# Nanobody design review: an Xre/MbcA/ParS antitoxin target

The target is an antitoxin Xre/MbcA/ParS toxin-binding domain-containing protein from Alphaproteobacteria.

Target sequence: MMAEQRQERDEAAEPEIPAAEMQRIVRDMMDRQYRQVLDEPVPALGDKTPRQAVRTKAGRAQVVEWLKYLENGTAKSGNEQMAGYSFAWMWEELGAAGLRQ

Starting nanobody, numbered sequentially along the chain: QVQLQESGGGLEQPGGSLRLSCATSGVDIGNVVNGWYRQAPGKQRELVATFPIRGSIVYADFVEGRFTISRDNAKNTVYLQMNGLRPEDTAVYYCHAILLGFDEFKVEDYWGQGTQVTVSS

Co-folded model of the target and the binder:
């Protein structure tokens, strides 16, 4: 079909920033956001903070489901910058790492 | 629809100054990471400065204190004040915005069309 050999890349667009640079920016944004979220009311936790919710058995179960929701959402985002983000630090910060299985 | 429009480029002498503006519509710039990038002919686009939602502004090493990124939320506009211009600063300067939709698990980025900065040798 193409009369001349055009590359399958989108040559019409200007070169993007390196993917590794974008990934570092997104990782920094996610790190900062989720560290703050630990001390903010979360609707899925009955408007308790994650640090408050994890102190009771019922609240801890809700936090586990919330953390799984975050992991599933980022993994299924289709966005390569988010999909590789690790929430392991959040599980550890909330004392829930043993429940991650 | 998010749109970024740069302005303020032009021709300047070495040691001179320019102020680039990036007028933004379709999003509150308080909720995005803004950046300035530049691209000289035949070179890759490179970071100049990043204005995060939170935390510290980042400058590329070559800026050497000569450029200042700033933000006016009321005007929904990001600026790059460029002082001490050198011929090697000659490039097209692009405004960039990164939106993170934490509720939607989305990352989107947007570019302006660029504004030419030329510093005579």
């Amino acid at each position: 079909m193409m009369a001349e050999q055009r590359q399958e890349r989108d040559e019409a667009a200007e070169p993007e920033i390196p993917a590794a640079e974008m990934q570092r920016i997104v990782r920094d944004m996610m790190d900062r956001q989720y560290r703050q979220v630990l001390d903010e009311p979360v609707p899925a936790l009955g408007d308790k903070t994650p640090r408050q919710a994890v102190r009771t058995k019922a609240g801890r179960a809700q936090v586990v489901e919330w953390l799984k929701y975050l992991e599933n959402g980022t993994a299924k985002s289709g966005n390569e910058q988010m999909a590789g983000y690790s929430f392991a630090w959040m599980w550890e910060e909330l004392g829930a790492a043993g429940l991650r299985q | 629809q998010v749109q970024l429009q740069e302005s303020g480029g032009g021709l300047e002498q070495p040691g001179g100054s320019l102020r680039l503006s990036c007028a933004t519509s379709g999003v509150d710039i308080g909720n995005v990471v803004n950046g300035w990038y530049r691209q000289a002919p035949g070179k890759q686009r490179e970071l100049v400065a990043t204005f995060p939602i939170r935390g510290s502004i980042v400058y590329a090493d070559f800026v050497e204190g000569r450029f200042t990124i700033s933000r006016d939320n009321a005007k929904n506009t990001v600026y790059l004040q460029m002082n001490g211009l050198r011929p090697e600063d000659t490039a097209v300067y692009y405004c960039h915005a990164i939106l993170l939709g934490f509720d939607e698990f989305k990352v989107e980025d947007y570019w302006g069309q660029g504004t030419q900065v030329t510093v005579s040798s």

All structures and binding outcomes described here are computed, not measured.

## CDR loops along the target's helices

Step 1 makes the replacements R54S and I98F in the nanobody, and the variant is predicted to bind worse. In the parent sequence, R54 of CDR2 hydrogen-bonds to target Q36, while I98 of CDR3 rests against target M22, I25 and M29. Serine may fall short of that partner, and phenylalanine may crowd the helix. The variant has no reliable pose to separate these possibilities, and neither replacement is kept.

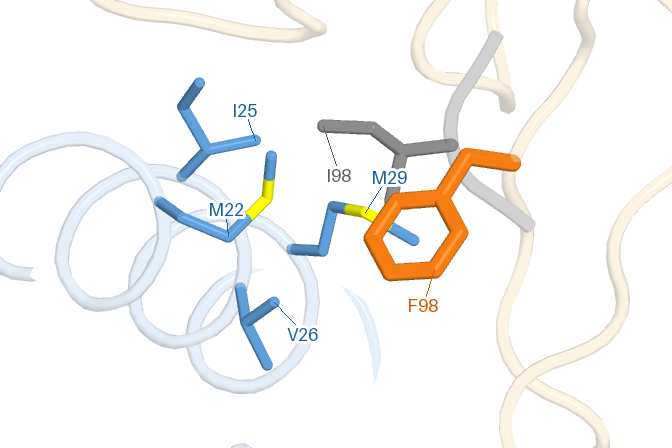
I98F is shown with the old side chain in gray, the new one in orange and target M22, I25, V26 and M29 in blue. These views use one predicted model apiece and draw its polar contacts as dashes; a bond that most other predictions lack is treated as absent in the text.

When step 2 introduces H96F and V107A into CDR3, predicted binding is weakened. H96 only grazes target I17, whereas V107 contacts target V26, N79 and M82 and makes a backbone hydrogen bond to N79. Lost nonpolar contact at 107 is a plausible cause, but the variant cannot be placed with confidence. The parent sequence stays.

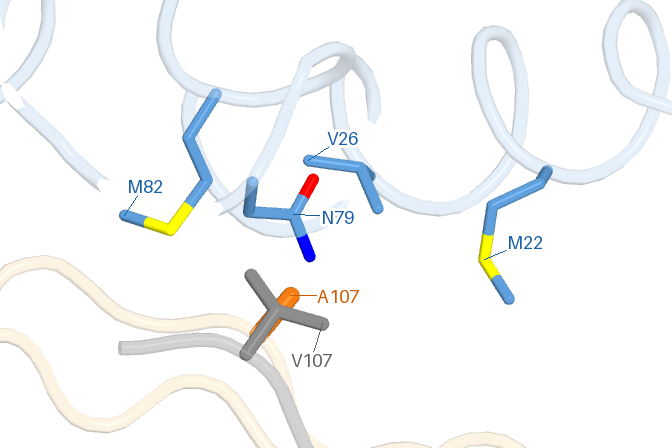
V107A is shown beside target M22, V26, N79 and M82.

One would expect step 3's L100A variant to bind more tightly than the parent sequence. The CDR3 leucine lies against target V26 and M29, while alanine only brushes M29. Nearby, binder F102 gains contacts with target M29 and M82, suggesting that the loop settles in a way that repays the lost contact. L100A is carried forward.

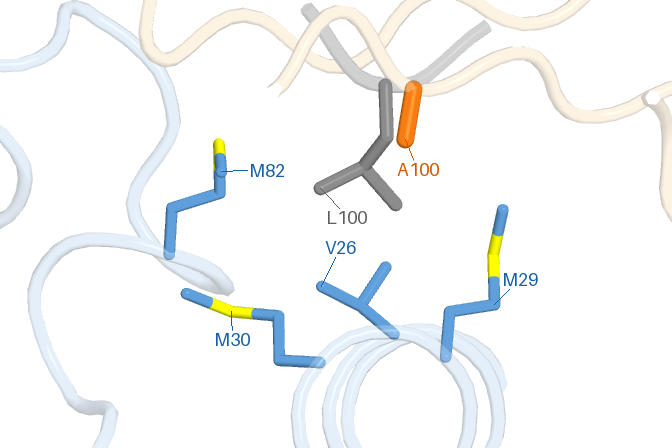
L100A is shown with target V26, M29, M30 and M82.

Step 4 pairs F102H with V107L, and the prediction classes it as strongly affinity-reducing. In the parent sequence, F102 sits among target M29, M30, Q33, Y34 and M82, a largely nonpolar setting that probably suits histidine less well. Leucine may also disturb the fit of binder position 107 beside target N79. No dependable pose emerges, and both replacements are dropped.

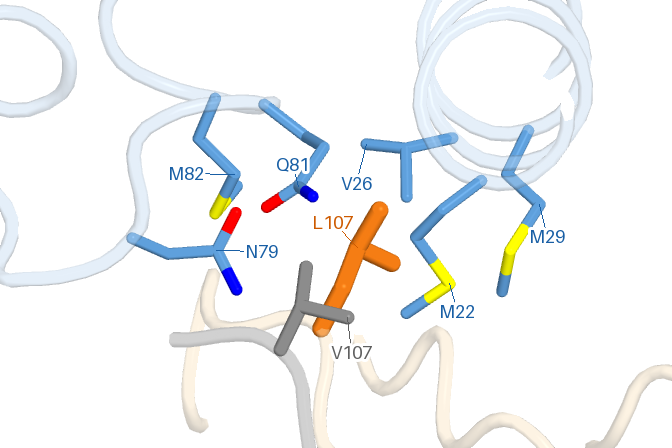
V107L is overlaid on the earlier design's pose, near target V26, N79 and M82.

In step 5, I98K with Y110A is predicted to be very harmful to binding. Lysine would bring a charge to the hydrophobic patch of target M22, I25 and M29, where shedding its water is likely costly. Binder Y110 has no lasting target contact, though it could support CDR3. The variant's placement is uncertain, and the pair is discarded.

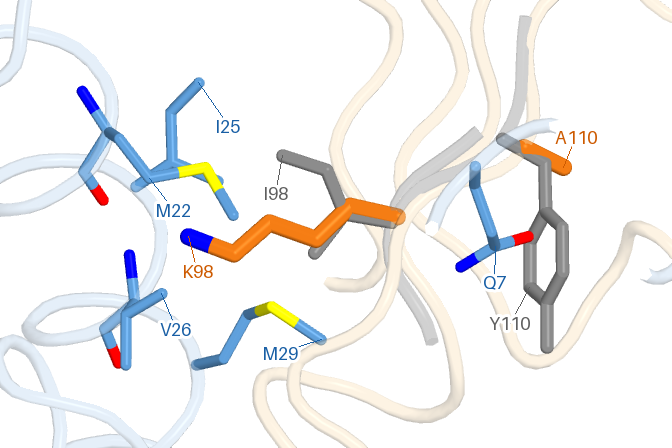
I98K and Y110A are overlaid on the earlier design's pose, with target Q7, M22, I25, V26 and M29.

Once step 6 puts V58K and A100F into the sequence, modelled affinity is higher. F100 restores contact with target V26 and M29. In CDR2, K58 reaches target R24 despite their like charges, where valine made no consistent contact. The pose shifts: binder I98 loses target M29, and binder F102 loses target M29 and M82.

An aromatic ring may suit this methionine-rich surface, but the gain cannot be assigned to either replacement alone. Both enter the parent sequence.

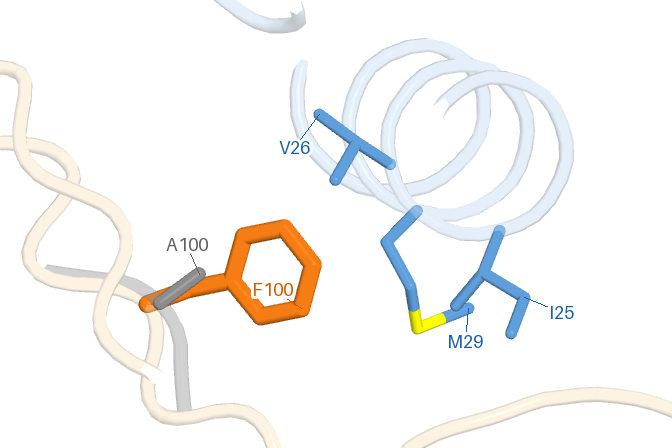
A100F is shown against target I25, V26 and M29.

## The nonpolar contacts of CDR3

Step 7's variant, I98L with F102H, is predicted to bind far worse. It alters both the branching of the side chain against target M22 and I25 and the polarity of the ring against target M30, Q33 and Y34. Either could loosen the fit, and there is no trustworthy pose to consult. Neither is retained.

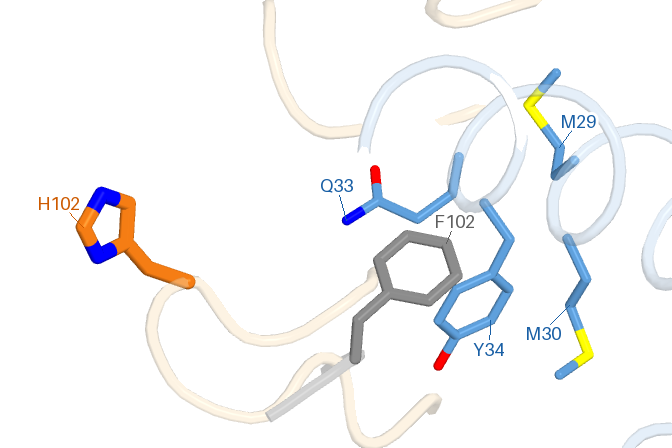
F102H is overlaid on the earlier design's pose, beside target M29, M30, Q33 and Y34.

When S56K and I98L are introduced in step 8, computed binding weakens. CDR2 position 56 skims target R32 as either serine or lysine. L98 keeps target I25 but loses M22, which suggests that isoleucine's shape matters as well as its hydrophobicity, although the added lysine may contribute. The parent sequence is unchanged.

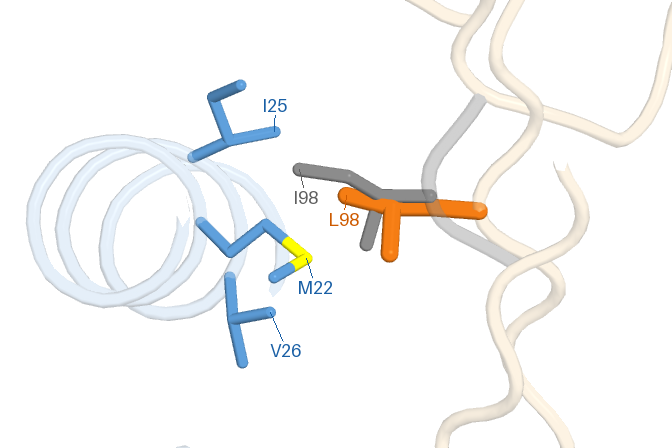
I98L is shown with target M22, I25 and V26.

With F105L and V107L in step 9, one would expect much weaker binding. Binder F105 lies on another helical stretch of the target, touching Y69, L70, G73 and T74. Glycine leaves room for a flat ring to approach a helix closely, a fit leucine may not reproduce. The binding mode is unresolved and V107L could also be responsible, so this remains an inference. Both are set aside.

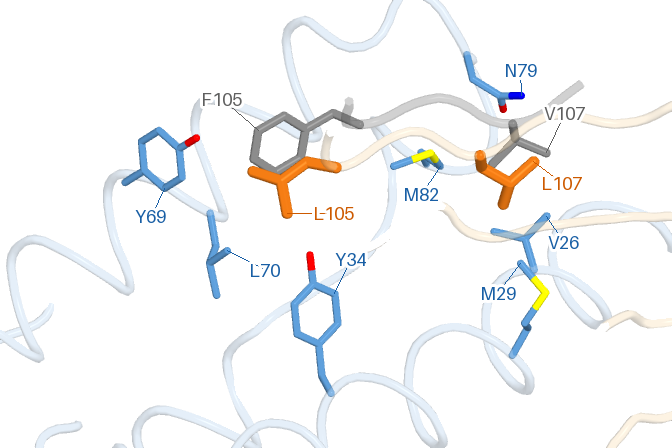
F105L and V107L are shown among target V26, Y69, L70, N79 and M82.

Step 10, F100P with E108G, is classed by the prediction as strongly affinity-reducing. Proline removes the ring that covers target V26 and M29 and constrains the backbone. Binder E108 has no persistent target contact, but glycine there adds flexibility. Together they may distort CDR3, though no reliable pose shows this, and neither is kept.

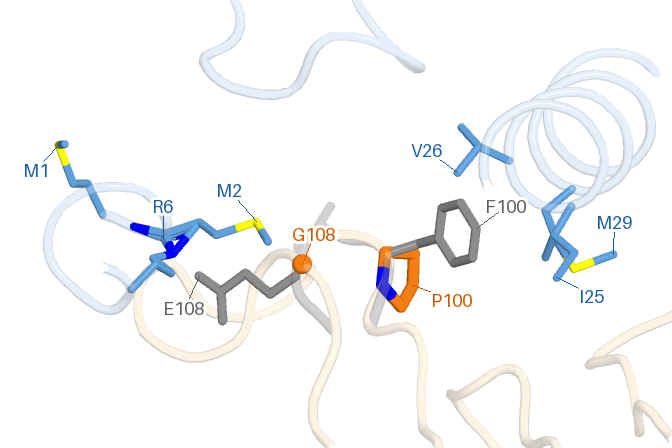
F100P and E108G are overlaid on the earlier design's pose, with target M1, M2, R6, I25, V26 and M29.

Step 11 makes F102H alone, which is very harmful to predicted binding. The variant cannot be confidently positioned, but this time the loss belongs to a single replacement. Histidine keeps an aromatic ring, so the site formed by target M30, Q33 and Y34 appears to need the larger, less polar one. F102 stays.

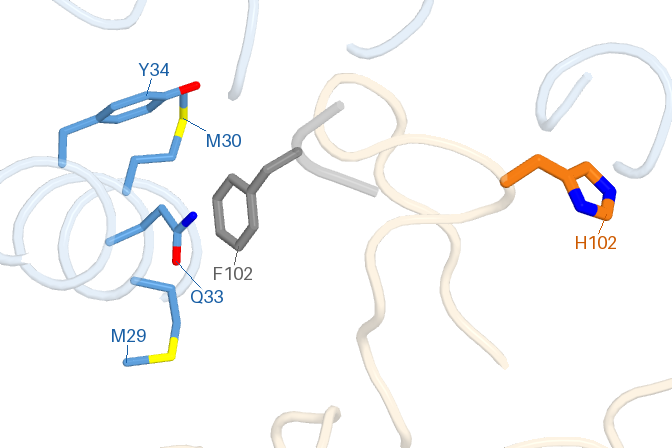
F102H is laid onto the earlier design's pose, among target M29, M30, Q33 and Y34.

Once S56T and I98R are in place in step 12, expected affinity is far lower. S56T is a modest change at a position that scarcely meets target R32. Arginine at 98, like lysine earlier, would put a charge against target M22 and I25 and seems the likelier cause. The pose is uncertain, and the pair is dropped.

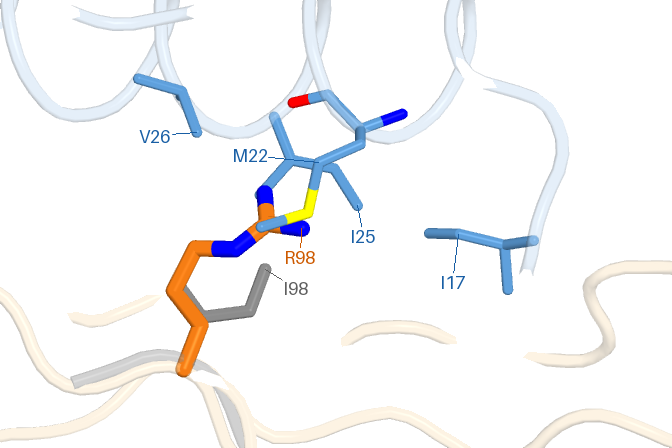
I98R is overlaid on the earlier design's pose, near target I17, M22, I25 and V26.

## CDR2 and the charged side of the helix

Step 13's variant, I53G with K58R, is predicted to bind better. G53 gives up isoleucine's contact with target M29. R58 remains against the like-charged target R24 but adds a salt bridge to target E21, plausibly helped by arginine's reach and broad guanidinium group.

Elsewhere, binder H96 gains contact with target I17, and binder F105 gains a backbone hydrogen bond to target S77. Binder V107 loses target V26 and its hydrogen bond to N79. The salt bridge is an attractive explanation, but the replacements are not tested separately. Both join the parent sequence.

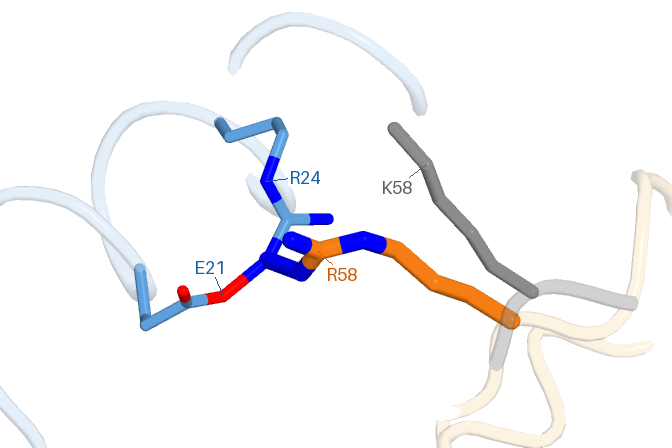
K58R is shown with target E21 and R24.

When step 14 introduces P52I and R58K, predicted binding is weakened. P52 lightly touches target M29 and R32, whereas I52 settles against target I25. K58 touches target E21 without the salt bridge, which fits a preference for arginine. However, the pose also shifts, with binder F100 moving from target V26 toward M30 and Q33 and binder F102 losing M30. Neither replacement is kept.

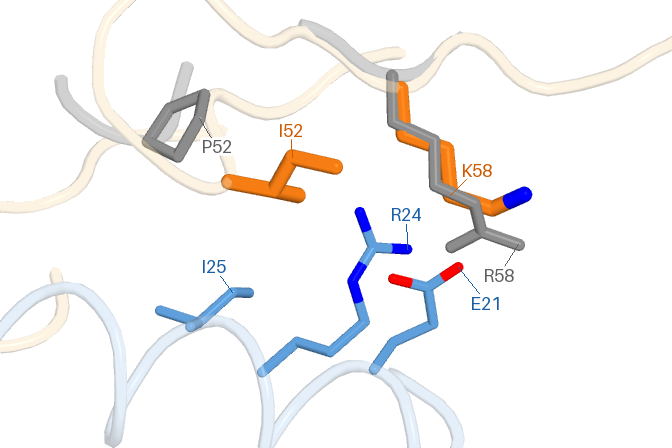
P52I and R58K are shown with target E21, R24 and I25, the old binder laid onto the new pose.

## CDR3 between the helices and the N79 loop

One would expect step 15's combination of F102I and F105H to bind much more weakly. I102 keeps target Q33 and Y34 but lacks the parent sequence's contacts with M29 and M30. H105 loses target Y69 and L70 and lies against G73, T74, S77 and M82. Both positions surrender hydrophobic partners, which probably explains the loss, and both phenylalanines stay.

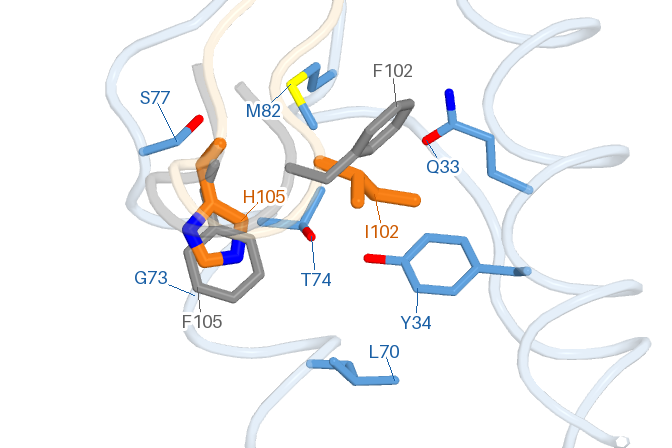
F102I and F105H are shown with target Q33, Y34, L70, G73, T74, S77 and M82.

Step 16 isolates V107L, and the computed classification is strongly affinity-reducing. Leucine keeps target N79 and M82 and even adds V26, but the pose moves. Binder F100 trades target V26 for M30 and Y34, binder F102 loses M30, and binder F105 loses its hydrogen bond to target S77. The longer side chain appears to gain local contact at the expense of the loop's overall fit. V107 is retained.

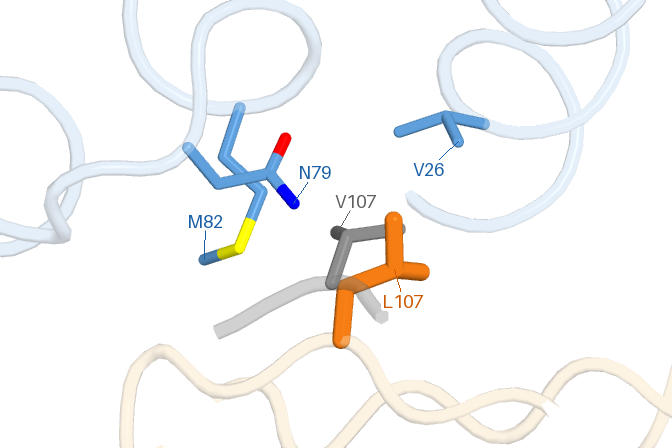
V107L is shown against target V26, N79 and M82.

In step 17, F105H with D109A is predicted to be very harmful to binding. H105 loses target Y69, L70 and T74, and its backbone hydrogen bond moves from target S77 to N79. A109 gives up aspartate's contact with target M22, and binder F102 loses target Y34. Histidine again seems to cover this helix poorly, though its effect is never isolated. The pair is discarded.

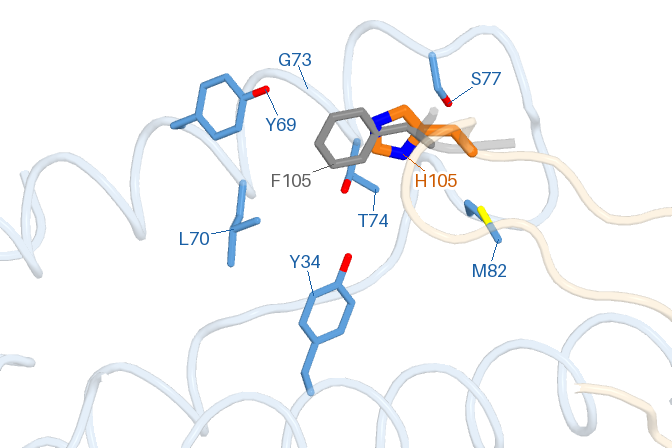
F105H is shown beside target Y69, L70, G73, T74 and S77.

Once step 18 places F102H in the current parent sequence, predicted affinity is far lower. Phenylalanine contacts target M29, M30, Q33 and Y34, while histidine holds no stable contact at all. The pose shifts, and binder F100 leaves target V26 for M30 and Q33 without rescuing the result. This supports the inference that the site disfavors a polar ring, and F102 remains.

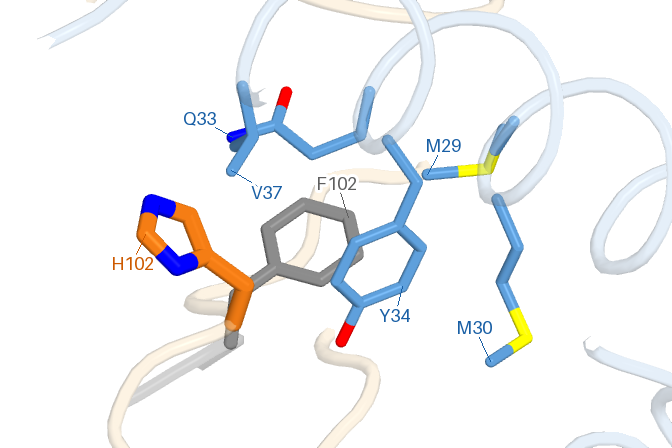
F102H is shown with target M29, M30, Q33, Y34 and V37.

## The interface as a whole

The best design is the one from step 13, which differs from the start by I53G, V58R and L100F. It is predicted to bind far better than the starting nanobody, with moderate confidence in the modelled interface.

Final sequence: QVQLQESGGGLEQPGGSLRLSCATSGVDIGNVVNGWYRQAPGKQRELVATFPGRGSIRYADFVEGRFTISRDNAKNTVYLQMNGLRPEDTAVYYCHAILFGFDEFKVEDYWGQGTQVTVSS

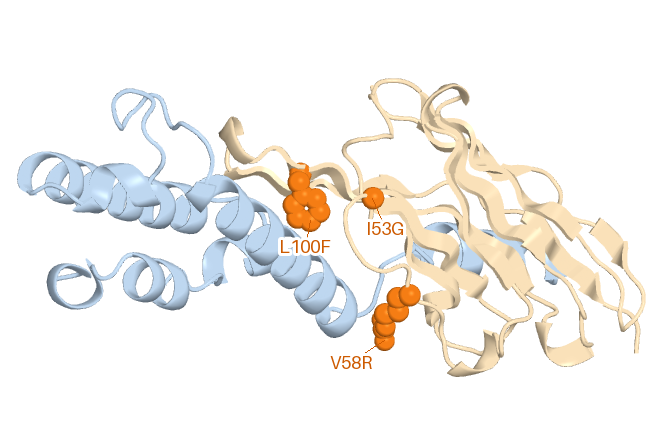
The final complex is shown with the target in pale blue, the binder in pale orange and the side chains that differ from the start as orange spheres.

The predictions favor a hydrophobic CDR3 with closely fitted side chains. The clearest preferences, each backed by a single replacement, are phenylalanine over histidine at 102, against target M29, M30, Q33 and Y34, and valine over leucine at 107, beside target N79 and M82. Paired replacements also support phenylalanine at 105, over the helix around target G73, and isoleucine at 98, against target M22 and I25. Position 100 is more tolerant of size: alanine improves on leucine, and phenylalanine is part of a further predicted gain.

Around this core, the predictions favor arginine at binder position 58, within reach of target E21, together with glycine at 53. Binder R54 hydrogen-bonds to target Q33 and Q36, and binder D109 touches target M22. Framework residues Y37, R45 and W111 meet the target loop from P15 to I17, though their importance is untested.

The predictions argue against charge at 98, histidine at 102 or 105, and a change of size at 107, as well as proline at 100 combined with glycine at 108. Even a conservative replacement that adds a contact can lower predicted affinity, so each is best judged by how the whole CDR3 loop sits afterward.